Scientist: The target is a nitroreductase family protein from the TACK group, possibly a single domain of it: MKLRDIARNRVSAREFSREEIDLGNVLYAIDVARHAPSGANQQPWRFIIVTDPKTKKKIRARCEEAEKRFHENPPENIRRFLLEKGITWRKPFLTDAYALILVFGRKTAPYWIQSVWLSIGYLILALEEVGLASLTYTPSDTSWVHEELGVPEEYVLQTIIPVGKPKHAASVKERIPLLDIIFCGRWGSPCVGLGPQNSGGE

The starting design is an 80-residue minibinder: NSNEFDSEEERQTLLDASMKNMRKAIEDAKEYGVPKKELDELFDEYVEELKGLRGISDIFNLAGEFEMKVEEMIEEVLAQ

The two are predicted to dock like this:
């Protein structure tokens, strides 16, 4: 299967079956992710895999506590979206998914955010490759990780990735056409002549 | 204020969306085997209170509480 086929099929799943998954596939995906490039090769990413139901419940409770506070005064564009969809503070995927991957970055490393999110990109494609559904969920408040999970102060939680089997068949998301997101030479210049020069131009 | 609706139309929009989401939670719970009667009774109780609420946060909190109780019912069935 080609990488493009994996990327086309990957969708963010928010509803998971509670079925057990093969953690060997999670380890495979992290093994892929650790090969991402990083600033000065400092590899600032660290991962916590959580499958224990009590620990997942603690994580969910902390995330939902922060989501309740966020819901009290959201930014205006988010407020309208929440009202139109009736989206509550609950994040049941944090306990429905069999595993959580918590992804951390060492904030003292050069370009640590970019490096960690490159690794996350590798990770979510590798999860799709082995048939696991996933989501990147970034809580509105992540300060609790130091108390609850013993995370050192120099590491910052970047995202939580619920991993499991999808509850429903996922719909492929519409993508902006390829030629509408690329320009040749300058911003806005179309790439309609991608290939050998046909005439007159240099 | 972010907790106040701009209009009654906006309030009704949230009520309708919340009730739609609550009905979806019921249908999901039925798939796990939670009895319809218990789900319907819970829904009727919560919808009655929901319709009387005037604050945005109050509506969201009550809808979230409903979804949490439905989830607890599912967990009870799965634990059997």
């Amino acid at each position: 299967m080609k990488l493009r086929d994996i990327a086309r099929n990957r969708v963010s799943a928010r509803e998971f079956s509670r079925e057990e998954i093969d953690l060997g596939n999670v380890l495979y995906a992290i093994d892929v992710a650790r090969h991402a490039p990083s600033g000065a090769n400092q590899q600032p990413w660290r991962f916590i895999i959580v499958t224990d139901p009590k620990t997942k419940k603690k994580i969910r409770a902390r995330c939902e506590e922060a989501e309740k506070r966020f819901h009290e005064n959201p930014p205006e564009n988010i407020r309208r979206f929440l009202l139109e969809k009736g989206i509550t503070w609950r994040k049941p995927f944090l306990t429905d998914a069999y595993a959580l991957i918590l992804v951390f970055g060492r904030k003292t490393a050069p370009y640590w955010i970019q490096s960690v999110w490159l690794s996350i990109g590798y990770l979510i494609l590798a999860l799709e490759e082995v048939g696991l559904a996933s989501l990147t969920y970034t809580p509105s408040d992540t300060s609790w990780v130091h108390e609850e999970l013993g995370v050192p102060e120099e590491y910052v939680l970047q995202t939580i990735i619920p991993v499991g089997k999808p509850k429903h068949a996922a719909s492929v998301k519409e993508r902006i056409p390829l030629l509408d997101i690329i320009f040749c030479g300058r911003w806005g210049s179309p790439c309609v002549g991608l290939g050998p020069q046909n005439s007159g131009g240099e | 204020n972010s907790n106040e609706f701009d209009s009654e139309e906006e309030r009704q929009t949230l009520l309708d969306a919340s009730m739609k989401n609550m009905r979806k939670a019921i249908e999901d719970a039925k798939e796990y085997g939670v009895p319809k009667k218990e789900l319907d009774e819970l829904f009727d109780e919560y919808v009655e209170e929901l319709k009387g609420l005037r604050g945005i946060s109050d509506i969201f909190n009550l809808a979230g509480e409903f979804e949490m109780k439905v989830e607890e019912m599912i967990e009870e069935v799965l634990a059997q």

How does it sit on the target?

Colleague: All the structures and binding effects here are computed predictions, not measurements. The binder leans on its first and third helices. Its Leu14, Ile56 and Phe60 gather around target Leu83, and its Asn21 hydrogen-bonds to the backbone of target Lys85 and Gly86. Salt bridges surround that patch: binder Asp6 and Glu10 with target Arg79, binder Lys24 with target Glu15, binder Glu67 with target Arg90, and binder Glu71 with target Arg60 and Arg90.

Scientist: Does a round of glutamate 4 to aspartate, methionine 68 to glutamate and glutamate 75 to aspartate make this a weaker binder?

Colleague: No, a stronger one is predicted. Binder Glu75 only grazes target Arg18, whereas the shorter Asp75 forms a salt bridge with it. Binder position 4 keeps its backbone hydrogen bond to target Arg79, position 68 still brushes target Arg90, and binder Glu67 loses a hydrogen bond to target Thr88. The new bridge may explain the gain, though the edits aren't separated. All three enter the parent sequence, the best design so far, against which each round is judged.

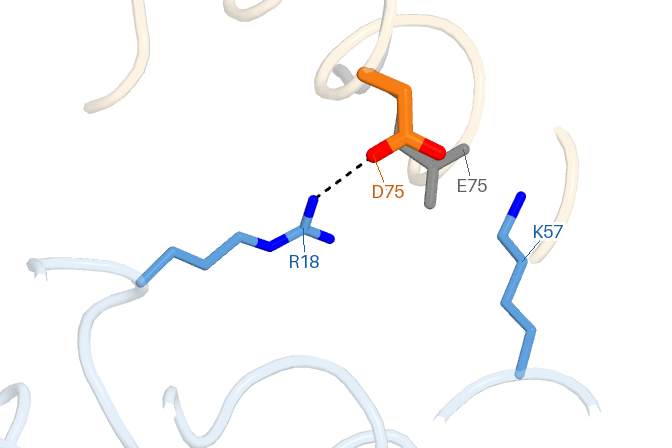
Binder glutamate 75 to aspartate, with the old side chain gray, the new one orange, and target Arg18 and Lys57 blue. Only one of the repeated predictions is pictured each time, with dashes for its possible hydrogen bonds; only those that persist from model to model count as bonds in the text.

Scientist: Does serine 2 to arginine strengthen binding?

Colleague: No, predicted binding stays about the same. This binder loop residue trades a hydrogen bond to the backbone of target Glu72 for a salt bridge with target Glu76, but also nears the positive target Arg79. Those effects may cancel. The parent sequence stays.

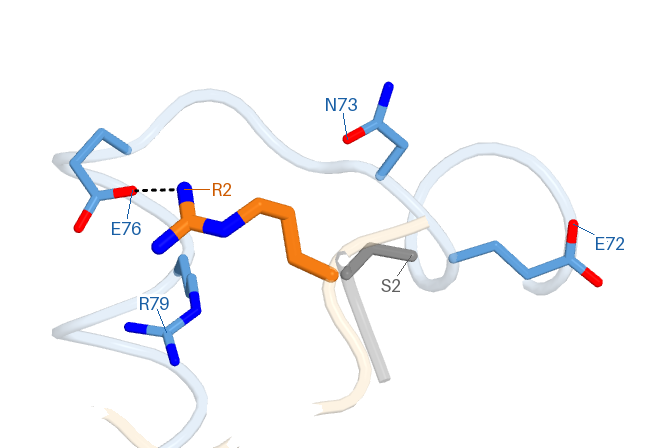
Binder serine 2 to arginine, with target Glu72, Asn73, Glu76 and Arg79.

Scientist: Suppose serine 2 to arginine, glutamate 41 to alanine and glutamate 67 to aspartate were present. Would this become a poorer binder?

Colleague: Yes, a far poorer one in the prediction, with no reliable placement on the target. In the parent sequence, Ser2 bonds to target Glu72, Glu67 lies against target Arg90 and pairs with its charge, and Glu41, on the second helix, has no steady target contact. The contacts don't reveal which edit does the harm, and none is kept.

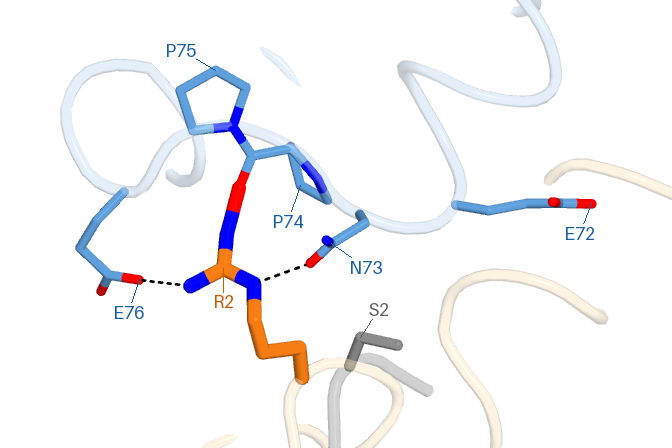
Binder serine 2 to arginine, with target residues Glu72 through Glu76.

Scientist: Does asparagine 61 to methionine improve binding?

Colleague: No, it makes predicted binding much worse. Binder Asn61, on the third helix, only skims target Trp89, and with methionine no dependable complex emerges. Perhaps the longer side chain doesn't fit, but so light a contact hardly explains so large a loss. Asparagine stays.

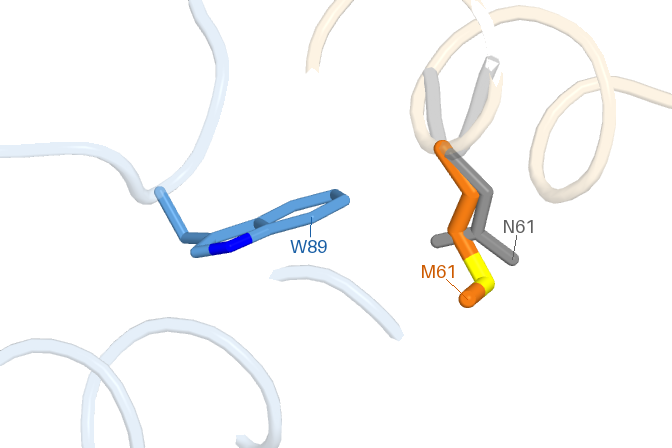
Binder asparagine 61 to methionine, overlaid on the earlier pose beside target Trp89.

Scientist: Is binding preserved with glutamate 10 to isoleucine and alanine 17 to isoleucine?

Colleague: No, it's predicted to fall sharply, and the binder's position becomes uncertain. On the parent sequence's first helix, Glu10 bridges to target Arg79 and rests on target Leu83, while Ala17 sits against target Lys85. Isoleucine cannot supply the charge at 10 and may be too bulky at 17. Both edits are dropped.

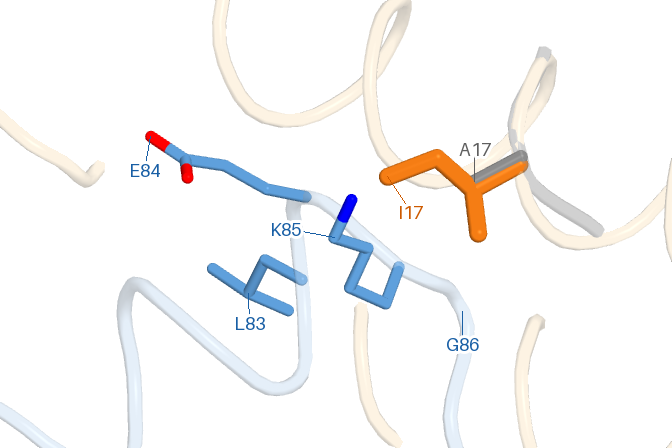
Binder alanine 17 to isoleucine, overlaid on the earlier pose with target Leu83, Glu84, Lys85 and Gly86.

Scientist: Tell me whether glycine 64 to alanine raises, lowers or preserves binding.

Colleague: It raises predicted binding. Binder Gly64 scarcely reaches target Arg90, but Ala64 nestles against both target Trp89 and Arg90. The added methyl group probably fills a small gap, and alanine may also steady the third helix, since it favors helices more than glycine does. This edit stands alone, so it earns the credit and joins the parent sequence.

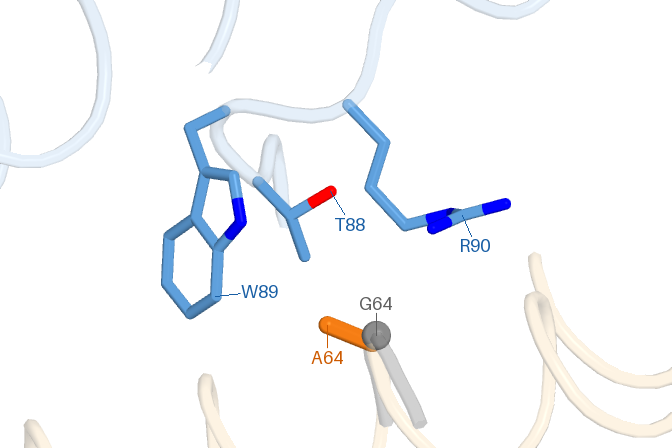
Binder glycine 64 to alanine, with target Thr88, Trp89 and Arg90.

Scientist: Do glutamate 10 to arginine and aspartate 28 to glutamine make this a weaker binder?

Colleague: Yes, much weaker, as modelled. Binder Arg10 still rests on target Leu83 and gains a salt bridge with target Glu76, but its positive charge sits near target Arg79 and Arg80. The bridges to target Arg79 from binder positions 6 and 10 both vanish. Binder Gln28 replaces a like-charge approach to target Glu15 with a hydrogen bond, but gives up packing against target Lys167. The charge reversal is the likelier culprit, though it isn't isolated. Neither edit is kept.

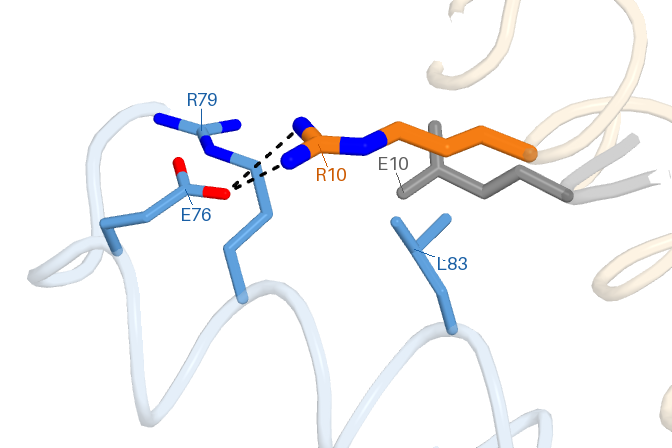
Binder glutamate 10 to arginine, with target Glu76, Arg79 and Leu83.

Scientist: Does a round of threonine 13 to isoleucine and asparagine 21 to glutamine strengthen binding?

Colleague: No, computed binding gets far weaker, with no trustworthy arrangement of the pair. The parent sequence's Thr13 leans on target Glu84, and its Asn21 bonds to the backbone of target Lys85 and Gly86. Glutamine keeps the amide but may overshoot those partners, while isoleucine removes a hydroxyl beside an acid. The parent sequence stands.

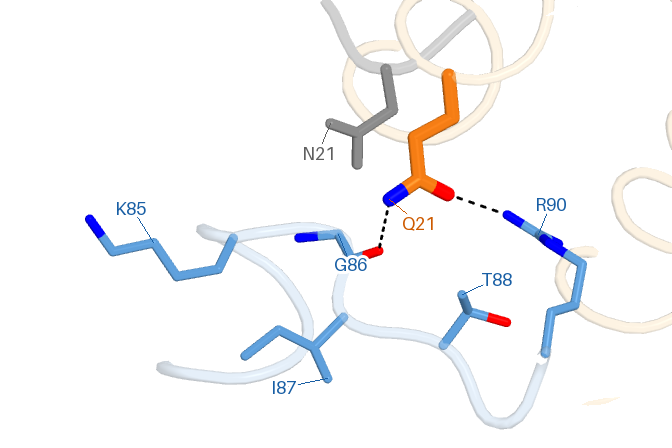
Binder asparagine 21 to glutamine, with target Lys85, Gly86, Ile87, Thr88 and Arg90.

Scientist: Suppose threonine 13 to tyrosine and asparagine 21 to aspartate were present instead. Would the binder be poorer?

Colleague: Yes, it's expected to be far poorer, again without a clear placement. Aspartate matches asparagine's size but cannot donate a side-chain hydrogen bond to the target backbone, and tyrosine may crowd target Glu84. Either could be responsible, and neither goes forward.

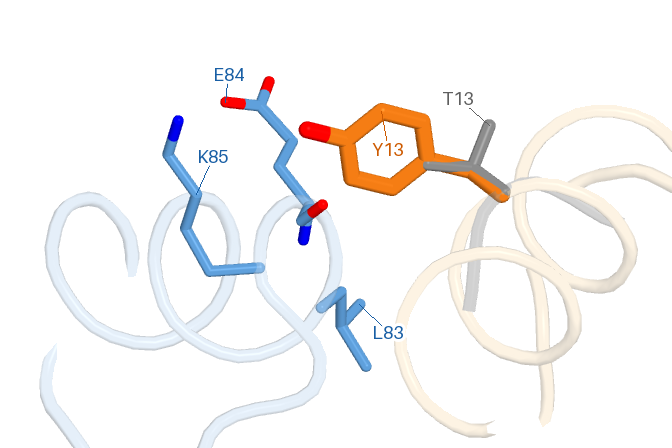
Binder threonine 13 to tyrosine, overlaid on the earlier pose with target Leu83, Glu84 and Lys85.

Scientist: Do leucine 14 to tyrosine, glutamate 31 to lysine and alanine 64 to valine improve binding?

Colleague: No, predicted binding is much worse, and the docking is unresolved. In the parent sequence, Leu14 touches target Leu83, Glu31 pairs with target Lys167, and Ala64 fits against target Trp89 and Arg90. Larger residues might overfill the packing sites, and lysine could repel target Lys167. All three are discarded.

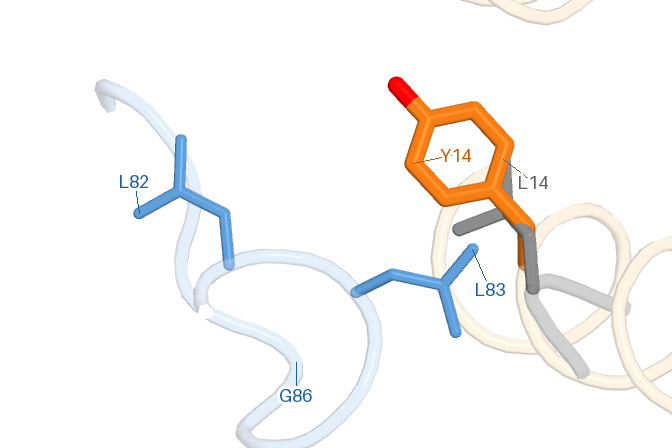
Binder leucine 14 to tyrosine, with target Leu82, Leu83 and Gly86.

Scientist: Is binding preserved with tyrosine 32 to phenylalanine, phenylalanine 60 to leucine and leucine 78 to isoleucine?

Colleague: No, it's greatly reduced in the prediction, which finds no convincing fit. Binder Tyr32 and Leu78 only brush the target around its Arg18, whereas binder Phe60 spreads across target His71, Leu82, Leu83 and Gly86 through Thr88. Leucine probably cannot cover what that ring does, although the other edits may contribute. The parent sequence is unchanged.

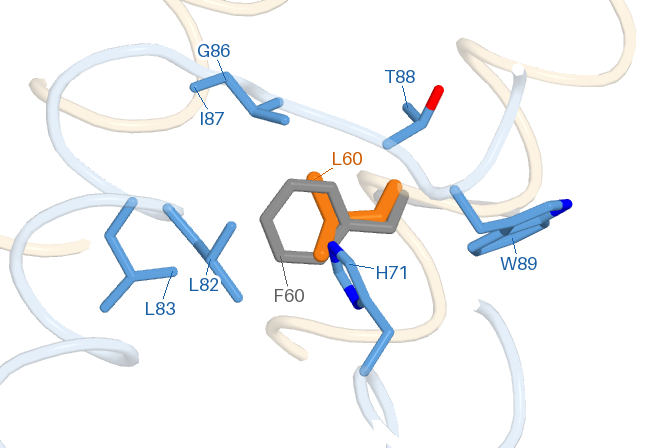
Binder phenylalanine 60 to leucine, overlaid on the earlier pose with target His71, Leu82, Leu83 and Gly86 through Trp89.

Scientist: Do serine 2 to arginine and glutamate 67 to aspartate raise, lower or preserve binding?

Colleague: They raise predicted binding, and both enter the parent sequence. Binder Ser2 has no steady contact by this stage, and Arg2 merely grazes target Glu72 and Asn73. Binder Asp67 still lies against target Arg90 but loses the salt bridge, so the contacts don't explain the gain. The same pair fares badly in the earlier round with binder Ala41 and Gly64, which suggests that its effect depends on the surrounding sequence.

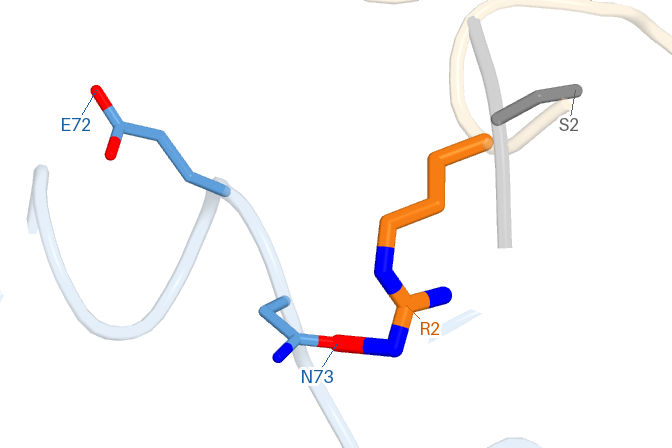
Binder serine 2 to arginine, with target Glu72 and Asn73.

Scientist: Do arginine 2 to lysine and glutamate 68 to proline make this a weaker binder?

Colleague: Yes, far weaker by prediction, and it sits differently. The light contacts of binder Arg2 with target Glu72 and Asn73, and of binder Glu68 with target Arg90, get no steady replacement. Proline lacks the backbone hydrogen a helix needs, so it may distort the third helix. Both edits are left behind.

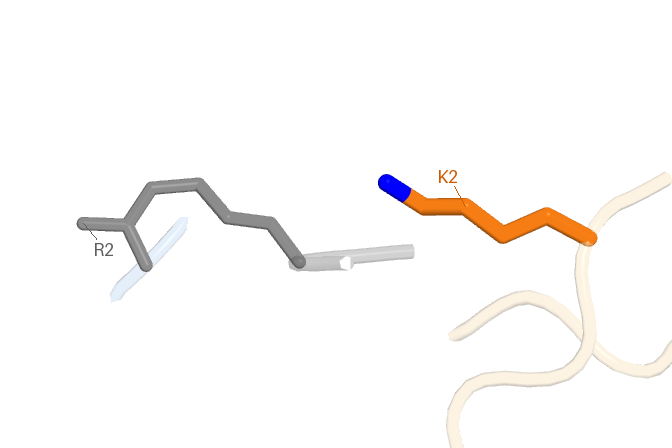
Binder arginine 2 to lysine, with the old binder overlaid on the new pose and no target residue close enough to draw.

Scientist: Does a round of arginine 2 to glutamate, glutamate 10 to phenylalanine and glutamate 71 to arginine strengthen binding?

Colleague: No, modelled binding gets much weaker, with no secure placement. Binder Arg2 has only slight contacts to lose, but binder Glu10 pairs with target Arg79, and binder Glu71 with target Arg60 and Arg90. Removing one acid and reversing the other's charge plausibly undermines both helices' hold. The parent sequence stays.

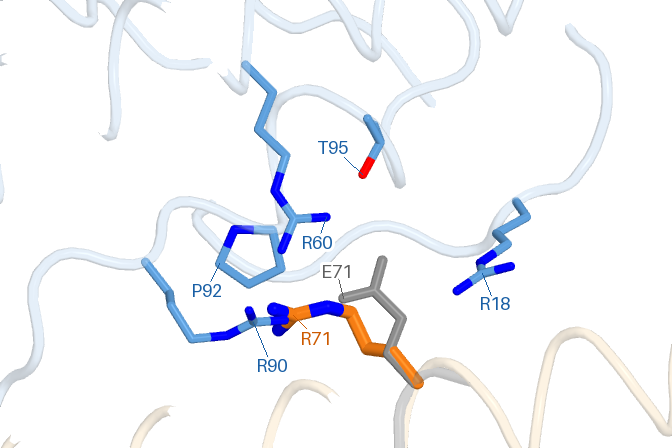
Binder glutamate 71 to arginine, overlaid on the earlier pose with target Arg18, Arg60, Arg90, Pro92 and Thr95.

Scientist: Suppose arginine 2 to lysine, glutamate 10 to arginine and aspartate 28 to glutamine were present. Would the binder be poorer?

Colleague: Yes, far poorer as computed, and its position is unsettled. Binder Arg10 would again face target Arg79 with a like charge. Binder Asp28, though near target Glu15, now has a salt bridge with target Lys167 that glutamine cannot make. Lysine at least conserves the charge at binder position 2, but the effects can't be separated, and none of the edits is kept.

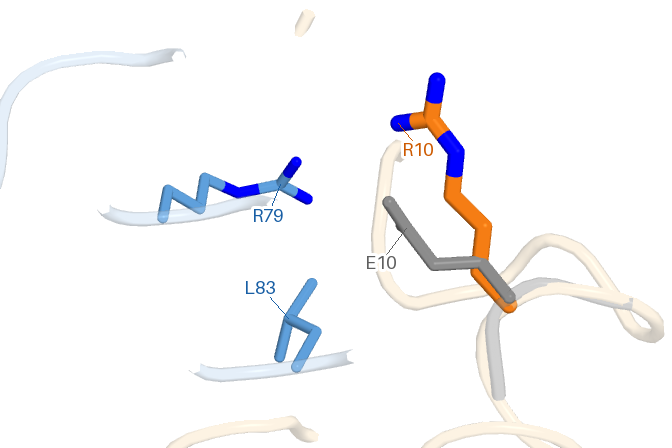
Binder glutamate 10 to arginine, overlaid on the earlier pose with target Arg79 and Leu83.

Scientist: Do glutamate 71 to proline and isoleucine 74 to lysine improve binding?

Colleague: No, they make predicted binding much worse, leaving no credible complex. Proline removes the binder acid that pairs with target Arg60 and Arg90, and may kink the helix. Binder Ile74 just reaches target Arg18, which a lysine could repel. Neither is adopted.

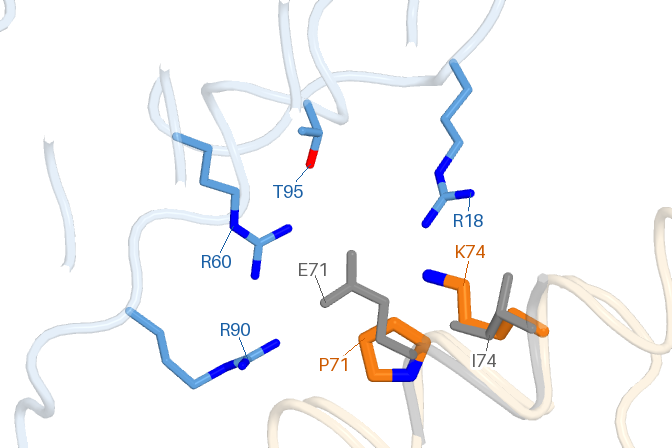
Binder glutamate 71 to proline and isoleucine 74 to lysine, overlaid on the earlier pose with target Arg18, Arg60, Arg90 and Thr95.

Scientist: Which design is best overall?

Colleague: The parent sequence carrying Arg2, Asp4, Ala64, Asp67, Glu68 and Asp75. It is predicted to bind far better than the start, with a confidently modelled interface: NRNDFDSEEERQTLLDASMKNMRKAIEDAKEYGVPKKELDELFDEYVEELKGLRGISDIFNLAAEFDEKVEEMIDEVLAQ

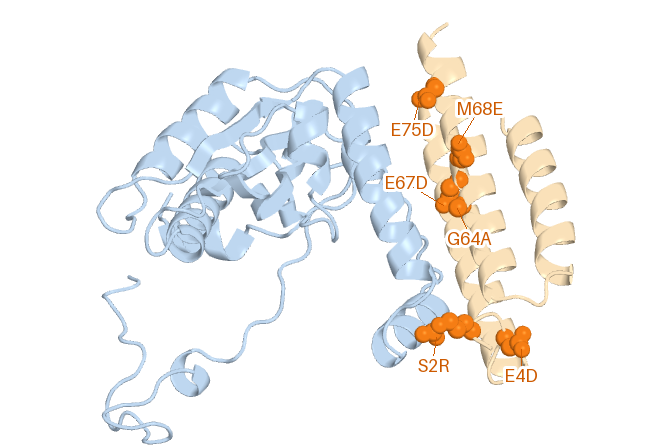
The whole final complex, with the target pale blue, the binder pale orange, and side chains that differ from the start as orange spheres.

Scientist: So what does this target want from a binder?

Colleague: The predictions favor a hydrophobic center flanked by acids. Binder Leu14, Ile56 and the aromatic Phe60 cover the patch around target Leu83, while binder Asn21 offers an amide to the nearby backbone. Acids meet the target's arginines: binder Asp6 and Glu10 at target Arg79, binder Glu71 at target Arg60 and Arg90, and binder Asp75 at target Arg18. Small side chains appear to suit binder positions 13, 17 and 64, with alanine at 64 the only gain traced to a single edit. Binder Arg2 and Asp67 are favored together in that setting, for unclear reasons.

The predictions disfavor methionine at binder position 61. From combined edits, and so less certainly, they also argue against removing the acids at 10 and 71, replacing Asn21, shrinking Phe60, enlarging the closely packed residues at 13, 14, 17 and 64, or putting proline in the binder's third helix.